# Computed mutations in a 64-residue minibinder against an NTF2-related export protein

## Starting design

The target is a metazoan NTF2-related export protein, a family known for helping to carry RNA out of the nucleus. Both the structures and the binding outcomes below come from a structure prediction model; no assay has measured any of them.

Target sequence: MAANVLEEGISKKELQPEASPPDIKAMAEQFLATFYQAFDSDRTTLGQLFRPESKLTFEGETYTGPEKILLKYISLPFKQVVHEISTYDSHLTIDGTLLIVVVGRLKTDDNPPLSFTETFNLKQFGDGLFVMNDIFRLSLHNS

Starting binder sequence: SRLLELIRAFARLGPGDPDYEELREALRRTAAEYTGEEADRLFDEEPSPEDRPLFREAMRKMMQ

Co-folded model of the target and the binder:
């Protein structure tokens, strides 16, 4: 059985009769944990989360598809990175995709932390949840 | 292109080769020079069936 927050009847071990929150928040939390753990560990493994039509816009430049997105990732000039999420918001779009906005801090190598914002738009295909859009921005006050 | 030449060359190397780390860094720096539009043209203008597996191999080795 999948331990995913998306599994009906299994994802909530203490469902109360009066109400349960929507799975949207749980899905967003699980995705963010998975994405950033993978990114911070070995970002070249992330290609599987993107489809050929996926777009990453990184500081104003757009890369389409998993190969070009990986090319951008390996070009980044740090060896060690940690994403620290300060907060996030999520909701389901009118087209049925999961929109997530993250505000956090990026720690690279021995540099002072930098603030970042990242927006994900996720779509389900079969059993998998894929990043269709990713927009990443550093705060312009830090370099 | 120079990026494709580096991808091909690095894909053939292993960690024991004397140029391994130098080529890895050259590939990283060269990739950083490409904008999104230039990266898109890379695969549109010179798509070889052989280049995609070489790209995957080079990427796998970039982070070890």
């Amino acid at each position: 059985m999948a331990a995913n927050v998306l599994e009906e009847g299994i994802s909530k071990k203490e469902l109360q009769p009066e109400a349960s929150p929507p799975d949207i928040k749980a899905m967003a939390e699980q995705f963010l944990a998975t994405f950033y753990q993978a990114f911070d560990s070995d970002r070249t493994t992330l290609g599987q989360l993107f489809r050929p039509e996926s777009k990453l816009t990184f500081e104003g430049e757009t890369y389409t598809g998993p190969e070009k997105i990986l090319l951008k990732y390996i070009s980044l000039p740090f060896k060690q990175v940690v994403h620290e999420i300060s907060t996030y918001d999520s909701h389901l779009t009118i087209d049925g995709t999961l929109l997530i906005v993250v505000v956090g801090r990026l720690k690279t190598d021995d540099n002072p932390p930098l603030s970042f914002t990242e927006t994900f738009n996720l779509k389900q295909f079969g059993d998998g949840l894929f990043v269709m859009n990713d927009i990443f921005r550093l705060s312009l006050h830090n370099s | 292109s120079r990026l494709l030449e580096l991808i091909r060359a690095f894909a053939r190397l292993g960690p024991g080769d004397p140029d391994y780390e130098e080529l890895r860094e050259a590939l990283r720096r060269t990739a950083a020079e490409y904008t999104g539009e230039e990266a898109d043209r890379l695969f549109d203008e010179e798509p070889s069936p052989e280049d995609r597996p070489l790209f995957r191999e080079a990427m796998r080795k970039m982070m070890q």

The starting design, the first baseline, sits against a target surface made of a helix (Glu67 to Ser75), a strand (Glu61 to Tyr63) and loop residues around Asp42 and Pro77. Binder helix 4 supplies Phe55, against Glu67 and Leu71, and Met59 and Met62, which reach Ile74. Met63, just beyond it, covers target Asp42, Arg43 and Thr44. On helix 3, Phe43 lies on Lys68, Asp40 forms a salt bridge with the same lysine, and the backbone of Gly36 hydrogen-bonds to Glu61. Thr35 also touches Glu61. On helix 2, the Arg28 side chain hydrogen-bonds to the backbone of target Ser75, while Ala31 joins Leu3 of helix 1 against Leu71.

## 1. Serine 48 to threonine and methionine 63 to lysine

The binder is changed by serine 48 to threonine and methionine 63 to lysine. What follows for predicted binding is a large impairment, and the baseline stands. Ser48 lies in a loop without lasting contact to the target, whereas Met63 covers Asp42, Arg43 and Thr44. The model cannot place the mutant reliably. Lysine's positive charge near target Arg43 may contribute, but the pair leaves the cause open.

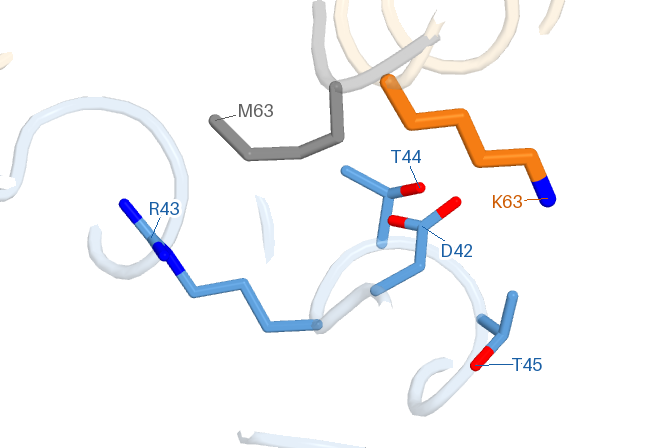
Methionine 63 to lysine, laid onto the earlier design's pose, near target Asp42, Arg43, Thr44 and Thr45; the old side chain is gray, the new one orange and the target blue. Throughout, dashed lines are the polar contacts of just the one model drawn; some don't hold up in repeat predictions, and the text doesn't count them.

## 2. Alanine 32 to asparagine

When alanine 32 to asparagine is introduced, the modelled complex with the target is weaker, and the baseline is kept. Ala32, on helix 2, makes only light contact with target Ser75. With asparagine, the interface is no longer predicted with confidence. Asparagine is larger and more polar than alanine, which may suit this close-packed spot poorly.

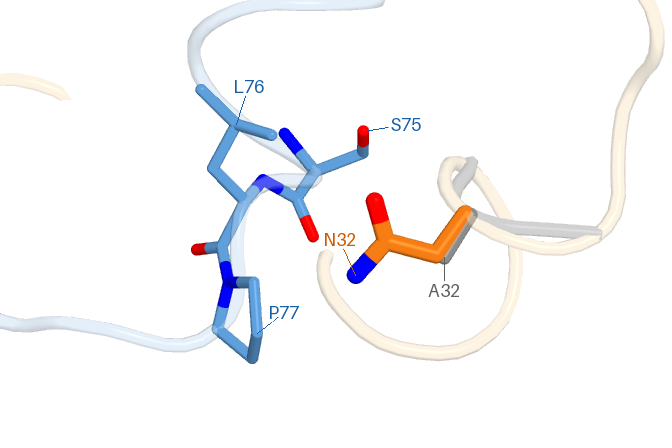
Alanine 32 to asparagine, laid onto the earlier design's pose, near target Ser75, Leu76 and Pro77.

## 3. Arginine 28 to lysine and alanine 39 to phenylalanine

Where arginine 28 to lysine and alanine 39 to phenylalanine are made, this binder's predicted affinity slips by a large margin. The baseline remains. Arg28 hydrogen-bonds through its side chain to the backbone of target Ser75; Ala39, on helix 3, lightly meets Tyr63 and Lys68. Neither new residue has a dependable modelled position. Lysine keeps the charge but not arginine's broad, flat end group, a possible factor, though the bulky phenylalanine could equally be responsible.

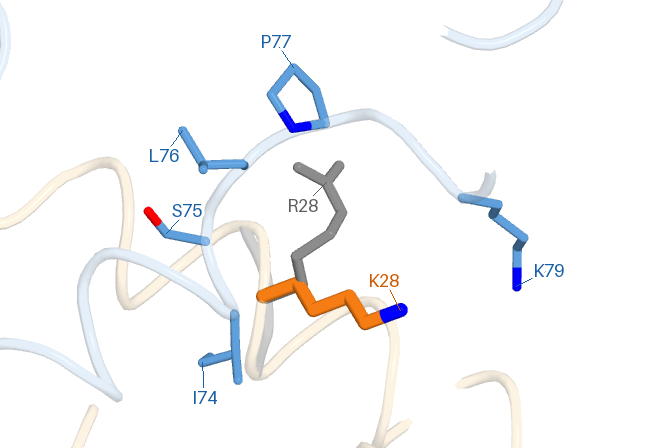
Arginine 28 to lysine, laid onto the earlier design's pose, near target Ile74, Ser75, Leu76, Pro77 and Lys79.

## 4. Methionine 59 to tryptophan

In the methionine 59 to tryptophan mutant, recognition of the target is predicted to be much poorer, so the baseline does not change. Met59, on helix 4, rests against target Leu70 and Ile74. Its replacement is also nonpolar, but the model finds no trustworthy arrangement for it. Tryptophan's large, rigid ring system may be too big for a place that a slender, flexible methionine fills.

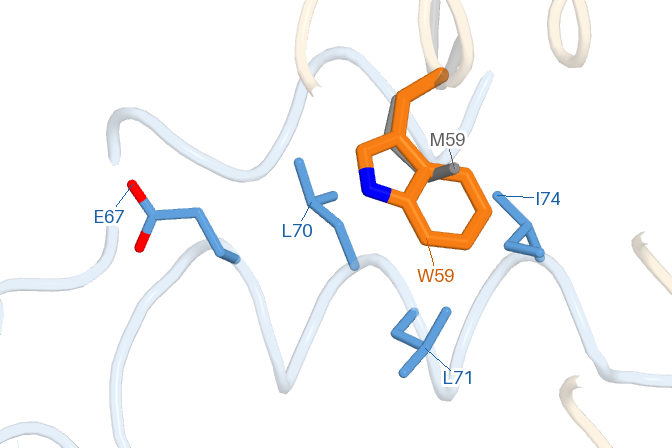
Methionine 59 to tryptophan, laid onto the earlier design's pose, near target Glu67, Leu70, Leu71 and Ile74.

## 5. Glycine 36 to alanine and leucine 42 to phenylalanine

After glycine 36 to alanine and leucine 42 to phenylalanine, the binder likely binds much tighter, and this mutant becomes the new baseline. Residue 36 opens helix 3, and its backbone hydrogen bond to target Glu61 survives. The added methyl group now also touches Glu61 and Tyr63. Residue 42 has no lasting target contact before or after, while binder Arg52 gains contact with Glu67. The extra contact at position 36 may help, but the two mutations are not separated here.

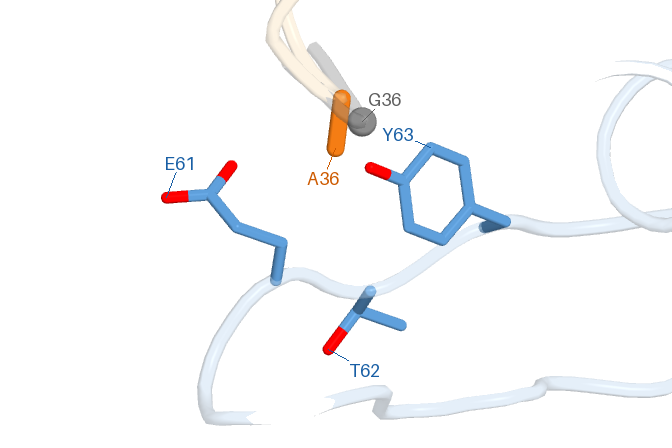
Glycine 36 to alanine, near target Glu61, Thr62 and Tyr63.

## 6. Alanine 39 to arginine and phenylalanine 43 to leucine

The new baseline is changed by alanine 39 to arginine and phenylalanine 43 to leucine. What follows for predicted binding is a large impairment, and the mutant is set aside. In the baseline, Ala39 lightly meets target Lys68 and Leu71, and Phe43 covers Glu67, Lys68 and Leu71. Those contacts are no longer reliably modelled. Arginine brings a positive charge close to Lys68, a plausible source of repulsion, but the loss of the aromatic ring at 43 may matter as much.

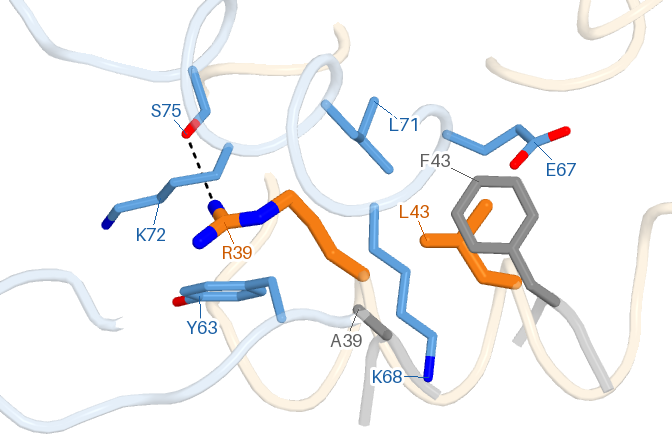
Phenylalanine 43 to leucine and alanine 39 to arginine, near target Tyr63, Glu67, Lys68, Leu71, Lys72 and Ser75.

## 7. Leucine 3 to phenylalanine and alanine 32 to leucine

When leucine 3 to phenylalanine and alanine 32 to leucine are introduced, the complex with the target is predicted to be far weaker. The baseline from mutant 5 holds. Leu3 lies on target Leu71, and Ala32 grazes Ser75. Both replacements are nonpolar but larger, and neither is placed with confidence. Excess bulk is a possible reason; which position suffers from it cannot be told.

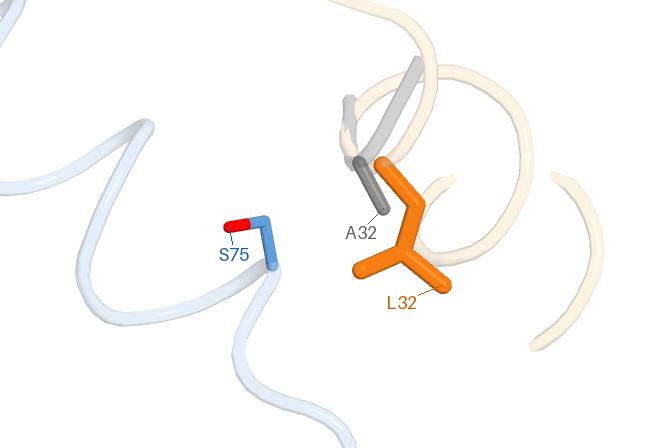
Alanine 32 to leucine, laid onto the earlier design's pose, near target Ser75.

## 8. Tyrosine 34 to isoleucine and methionine 59 to tyrosine

Where tyrosine 34 to isoleucine and methionine 59 to tyrosine are made, this binder's predicted affinity slips, and the baseline is retained. Tyr34 only brushes target Tyr63, but Ile34 is modelled with backbone hydrogen bonds to Tyr63, Lys72 and Ser75 and contacts to Leu71, Lys72 and Ser75. Tyr59 keeps Leu70 and Ile74, adds Leu71, and hydrogen-bonds through its side chain to the backbone of Glu67. The contacts therefore increase, and they do not explain the loss.

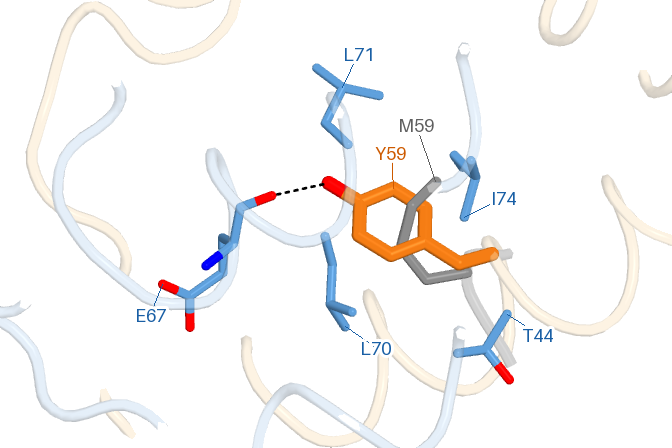
Methionine 59 to tyrosine, near target Thr44, Glu67, Leu70, Leu71 and Ile74.

## 9. Arginine 52 to leucine and arginine 60 to tyrosine

In the mutant with arginine 52 to leucine and arginine 60 to tyrosine, recognition of the target is predicted to be much poorer. The baseline stays in place. Arg52, on helix 4, forms a salt bridge with target Glu67, while Arg60 makes slight contact with Asp42 and Thr44. The new side chains have no dependable placement. Leucine cannot pair with the negative charge of Glu67, which may explain part of the loss; the share due to position 60 is unknown.

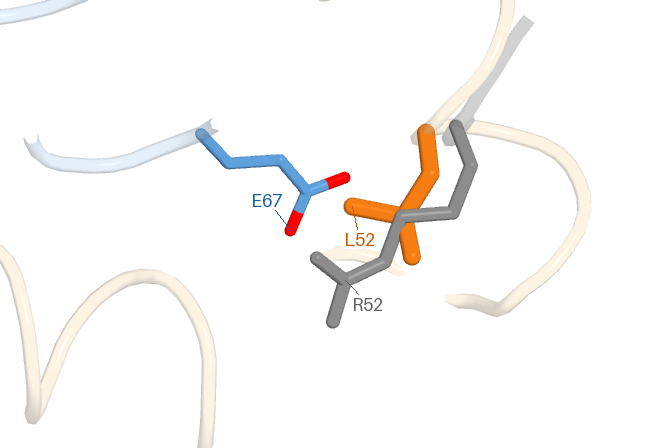
Arginine 52 to leucine, laid onto the earlier design's pose, near target Glu67.

## 10. Methionine 63 to lysine

After methionine 63 to lysine, now made alone, the binder likely binds much more loosely, and the baseline is unchanged. Met63 touches target Asp42, Arg43 and Ile74. Lys63 keeps only Asp42, its opposite in charge. That attraction apparently does not make up for the lost contacts with Arg43, which shares lysine's charge, and with nonpolar Ile74.

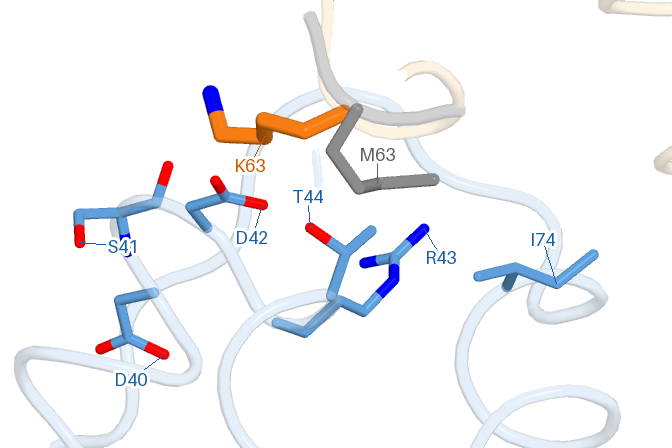
Methionine 63 to lysine, near target Asp40, Ser41, Asp42, Arg43, Thr44 and Ile74.

## 11. Leucine 3 to tyrosine and arginine 60 to isoleucine

The binder is changed by leucine 3 to tyrosine and arginine 60 to isoleucine. What follows for predicted binding is a large impairment, leaving the baseline as it was. Leu3 meets target Leu71, and Arg60 lightly touches Asp42 and Thr44; neither replacement is confidently positioned. Tyrosine is bulkier and more polar than leucine, and isoleucine gives up a charge near Asp42. Either change could contribute.

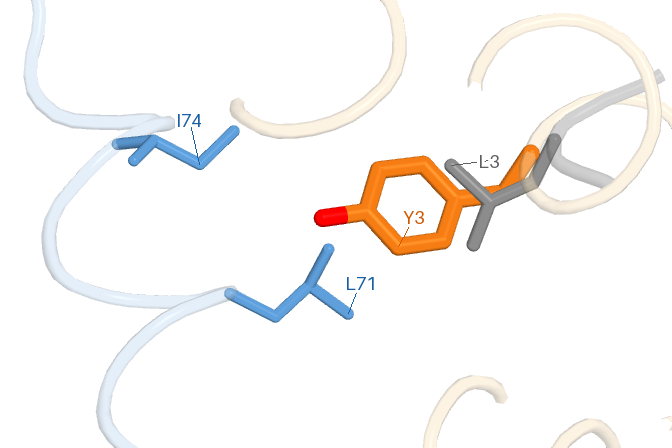
Leucine 3 to tyrosine, laid onto the earlier design's pose, near target Leu71 and Ile74.

## 12. Arginine 28 to leucine and phenylalanine 55 to isoleucine

When arginine 28 to leucine and phenylalanine 55 to isoleucine are introduced, the modelled complex with the target is far weaker, and the baseline persists. Arg28 holds the backbone of target Ser75 and touches Pro77; Phe55 covers Glu67 and Leu71. Neither set of contacts is recovered reliably. Leucine has no side-chain group able to hydrogen-bond, a likely handicap at 28, but the loss of the ring at 55 is not ruled out.

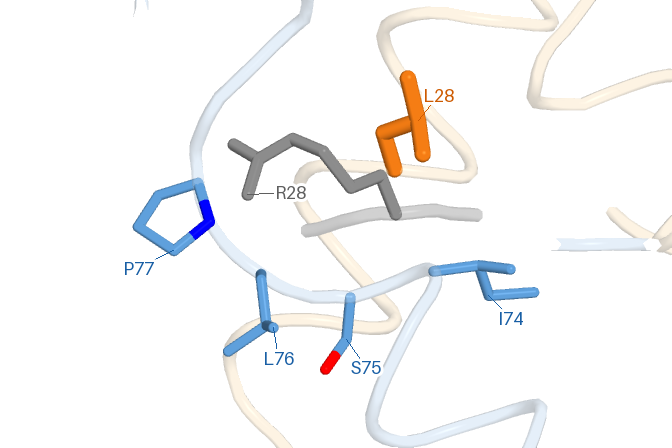
Arginine 28 to leucine, near target Ile74, Ser75, Leu76 and Pro77.

## 13. Alanine 39 to threonine

Where alanine 39 to threonine is made, this binder's predicted affinity climbs, and the mutant becomes the new baseline. Ala39 makes only light contact with target Lys68 and Leu71. Thr39 rests firmly on Tyr63 and Lys68. Elsewhere, Met59 gains Leu71, while Asp40 loses some of its contact with Lys68. A modest increase in size seems to fill space here without adding charge.

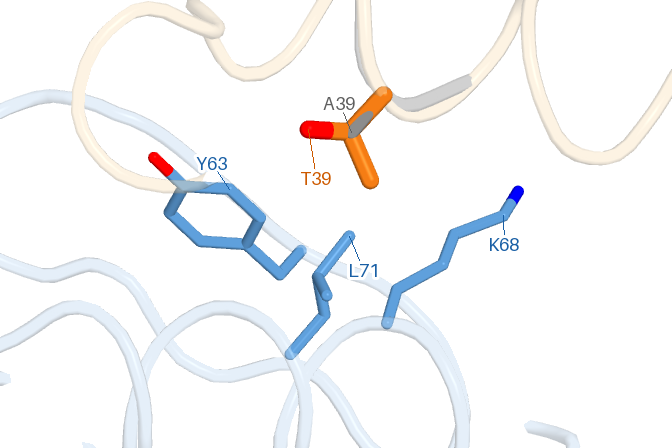
Alanine 39 to threonine, near target Tyr63, Lys68 and Leu71.

## 14. Alanine 36 to glycine and methionine 63 to glycine

In the mutant with alanine 36 to glycine and methionine 63 to glycine, recognition of the target is predicted to be poorer, so the baseline from mutant 13 is kept. Gly36 retains the backbone hydrogen bond to target Glu61 but loses the side-chain contact with Glu61 and Tyr63. Gly63 keeps only a trace of the contact that Met63 makes with Asp42, Arg43, Thr44 and Ile74. Missing side-chain surface probably accounts for the loss, in unknown proportions.

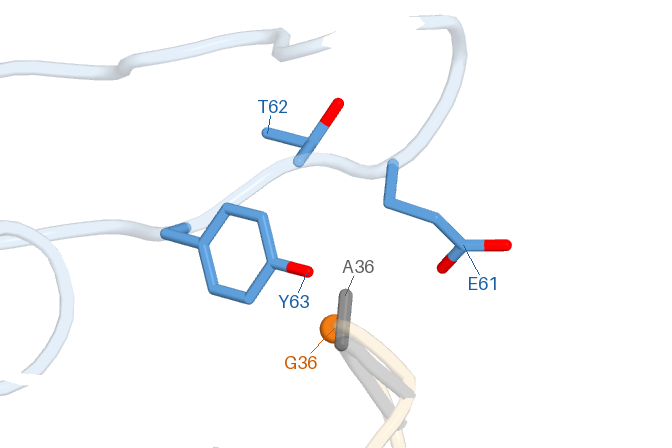
Alanine 36 to glycine, near target Glu61, Thr62 and Tyr63.

## 15. Arginine 28 to methionine

After arginine 28 to methionine, the binder likely binds much more loosely, and the baseline remains. This mutation stands alone, so the loss belongs to position 28. Arg28 hydrogen-bonds to the backbone of target Ser75 and lies against that residue; Met28 has no reliable modelled contact. Methionine is long enough to cover a surface but lacks arginine's charge and hydrogen-bonding groups, which probably matters here.

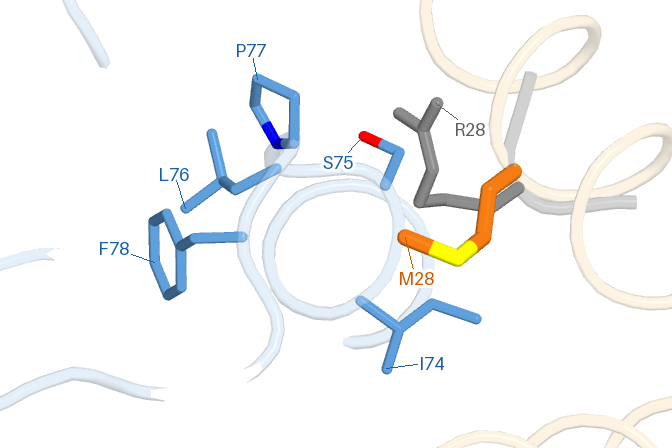
Arginine 28 to methionine, near target Ile74, Ser75, Leu76, Pro77 and Phe78.

## 16. Leucine 3 to lysine

The binder is changed by leucine 3 to lysine. What follows for predicted binding is a large impairment, and the baseline is not replaced. Leu3 makes only slight contact with target Leu71 in this baseline, yet with lysine the model loses confidence in the interface. A charged side chain is a poor match for nonpolar Leu71, though so light a contact does not fully explain so large a loss.

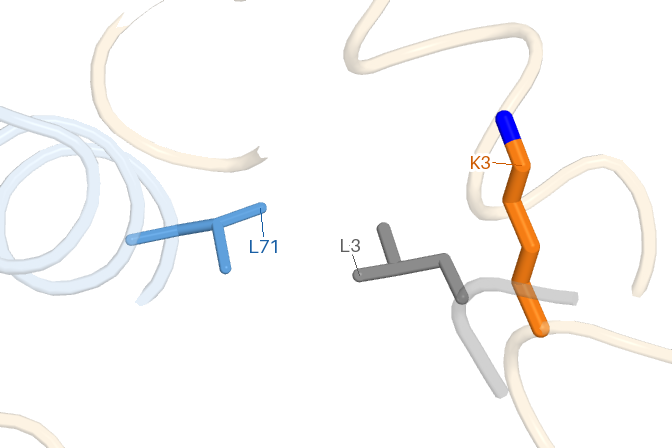
Leucine 3 to lysine, laid onto the earlier design's pose, near target Leu71.

## Final design and what this target wants

The best design overall is mutant 13, which carries glycine 36 to alanine, leucine 42 to phenylalanine and alanine 39 to threonine. Its predicted binding is far stronger than that of the starting design, and its interface is modelled with confidence.

Final binder sequence: SRLLELIRAFARLGPGDPDYEELREALRRTAAEYTAEETDRFFDEEPSPEDRPLFREAMRKMMQ

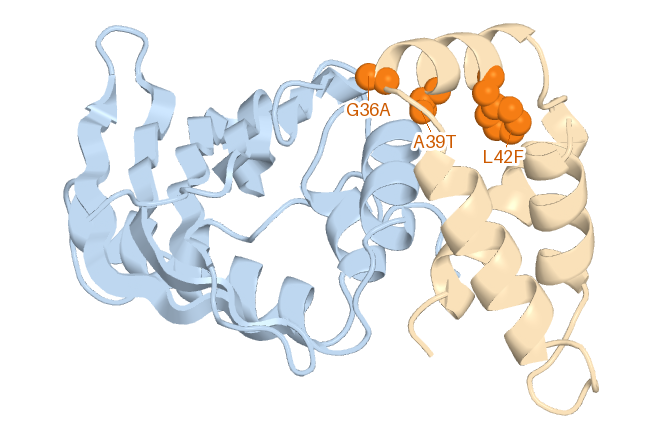
The whole final complex, with the target pale blue, the binder pale orange and the side chains that differ from the start shown as orange spheres.

The predictions favor a binder that covers the nonpolar face of the target helix, Leu70, Leu71 and Ile74, and answers the charges beside it. Position 28 wants arginine, holding the backbone of Ser75: methionine fails there alone, and lysine and leucine fail in pairs. Position 63 wants methionine; lysine loses heavily even by itself, and glycine does worse in a pair. At 59, methionine is favored over tryptophan, while tyrosine is less clear because it is tested only with another mutation.

On helix 3, a small side chain suits position 36, where alanine appears better than glycine, though only in paired tests. Threonine suits 39, whereas arginine and phenylalanine there appear only in losing pairs. Asp40 and Arg52 supply charges opposite to Lys68 and Glu67. Phe43 and Phe55 provide aromatic cover, and their smaller replacements lose, again only in pairs.

At the edge, position 3 favors leucine over lysine, and position 32 favors alanine over asparagine. The predictions advise against positive charge near Arg43, bulk in tight places, and giving up Arg28. More contacts alone are no guarantee, as mutant 8 shows.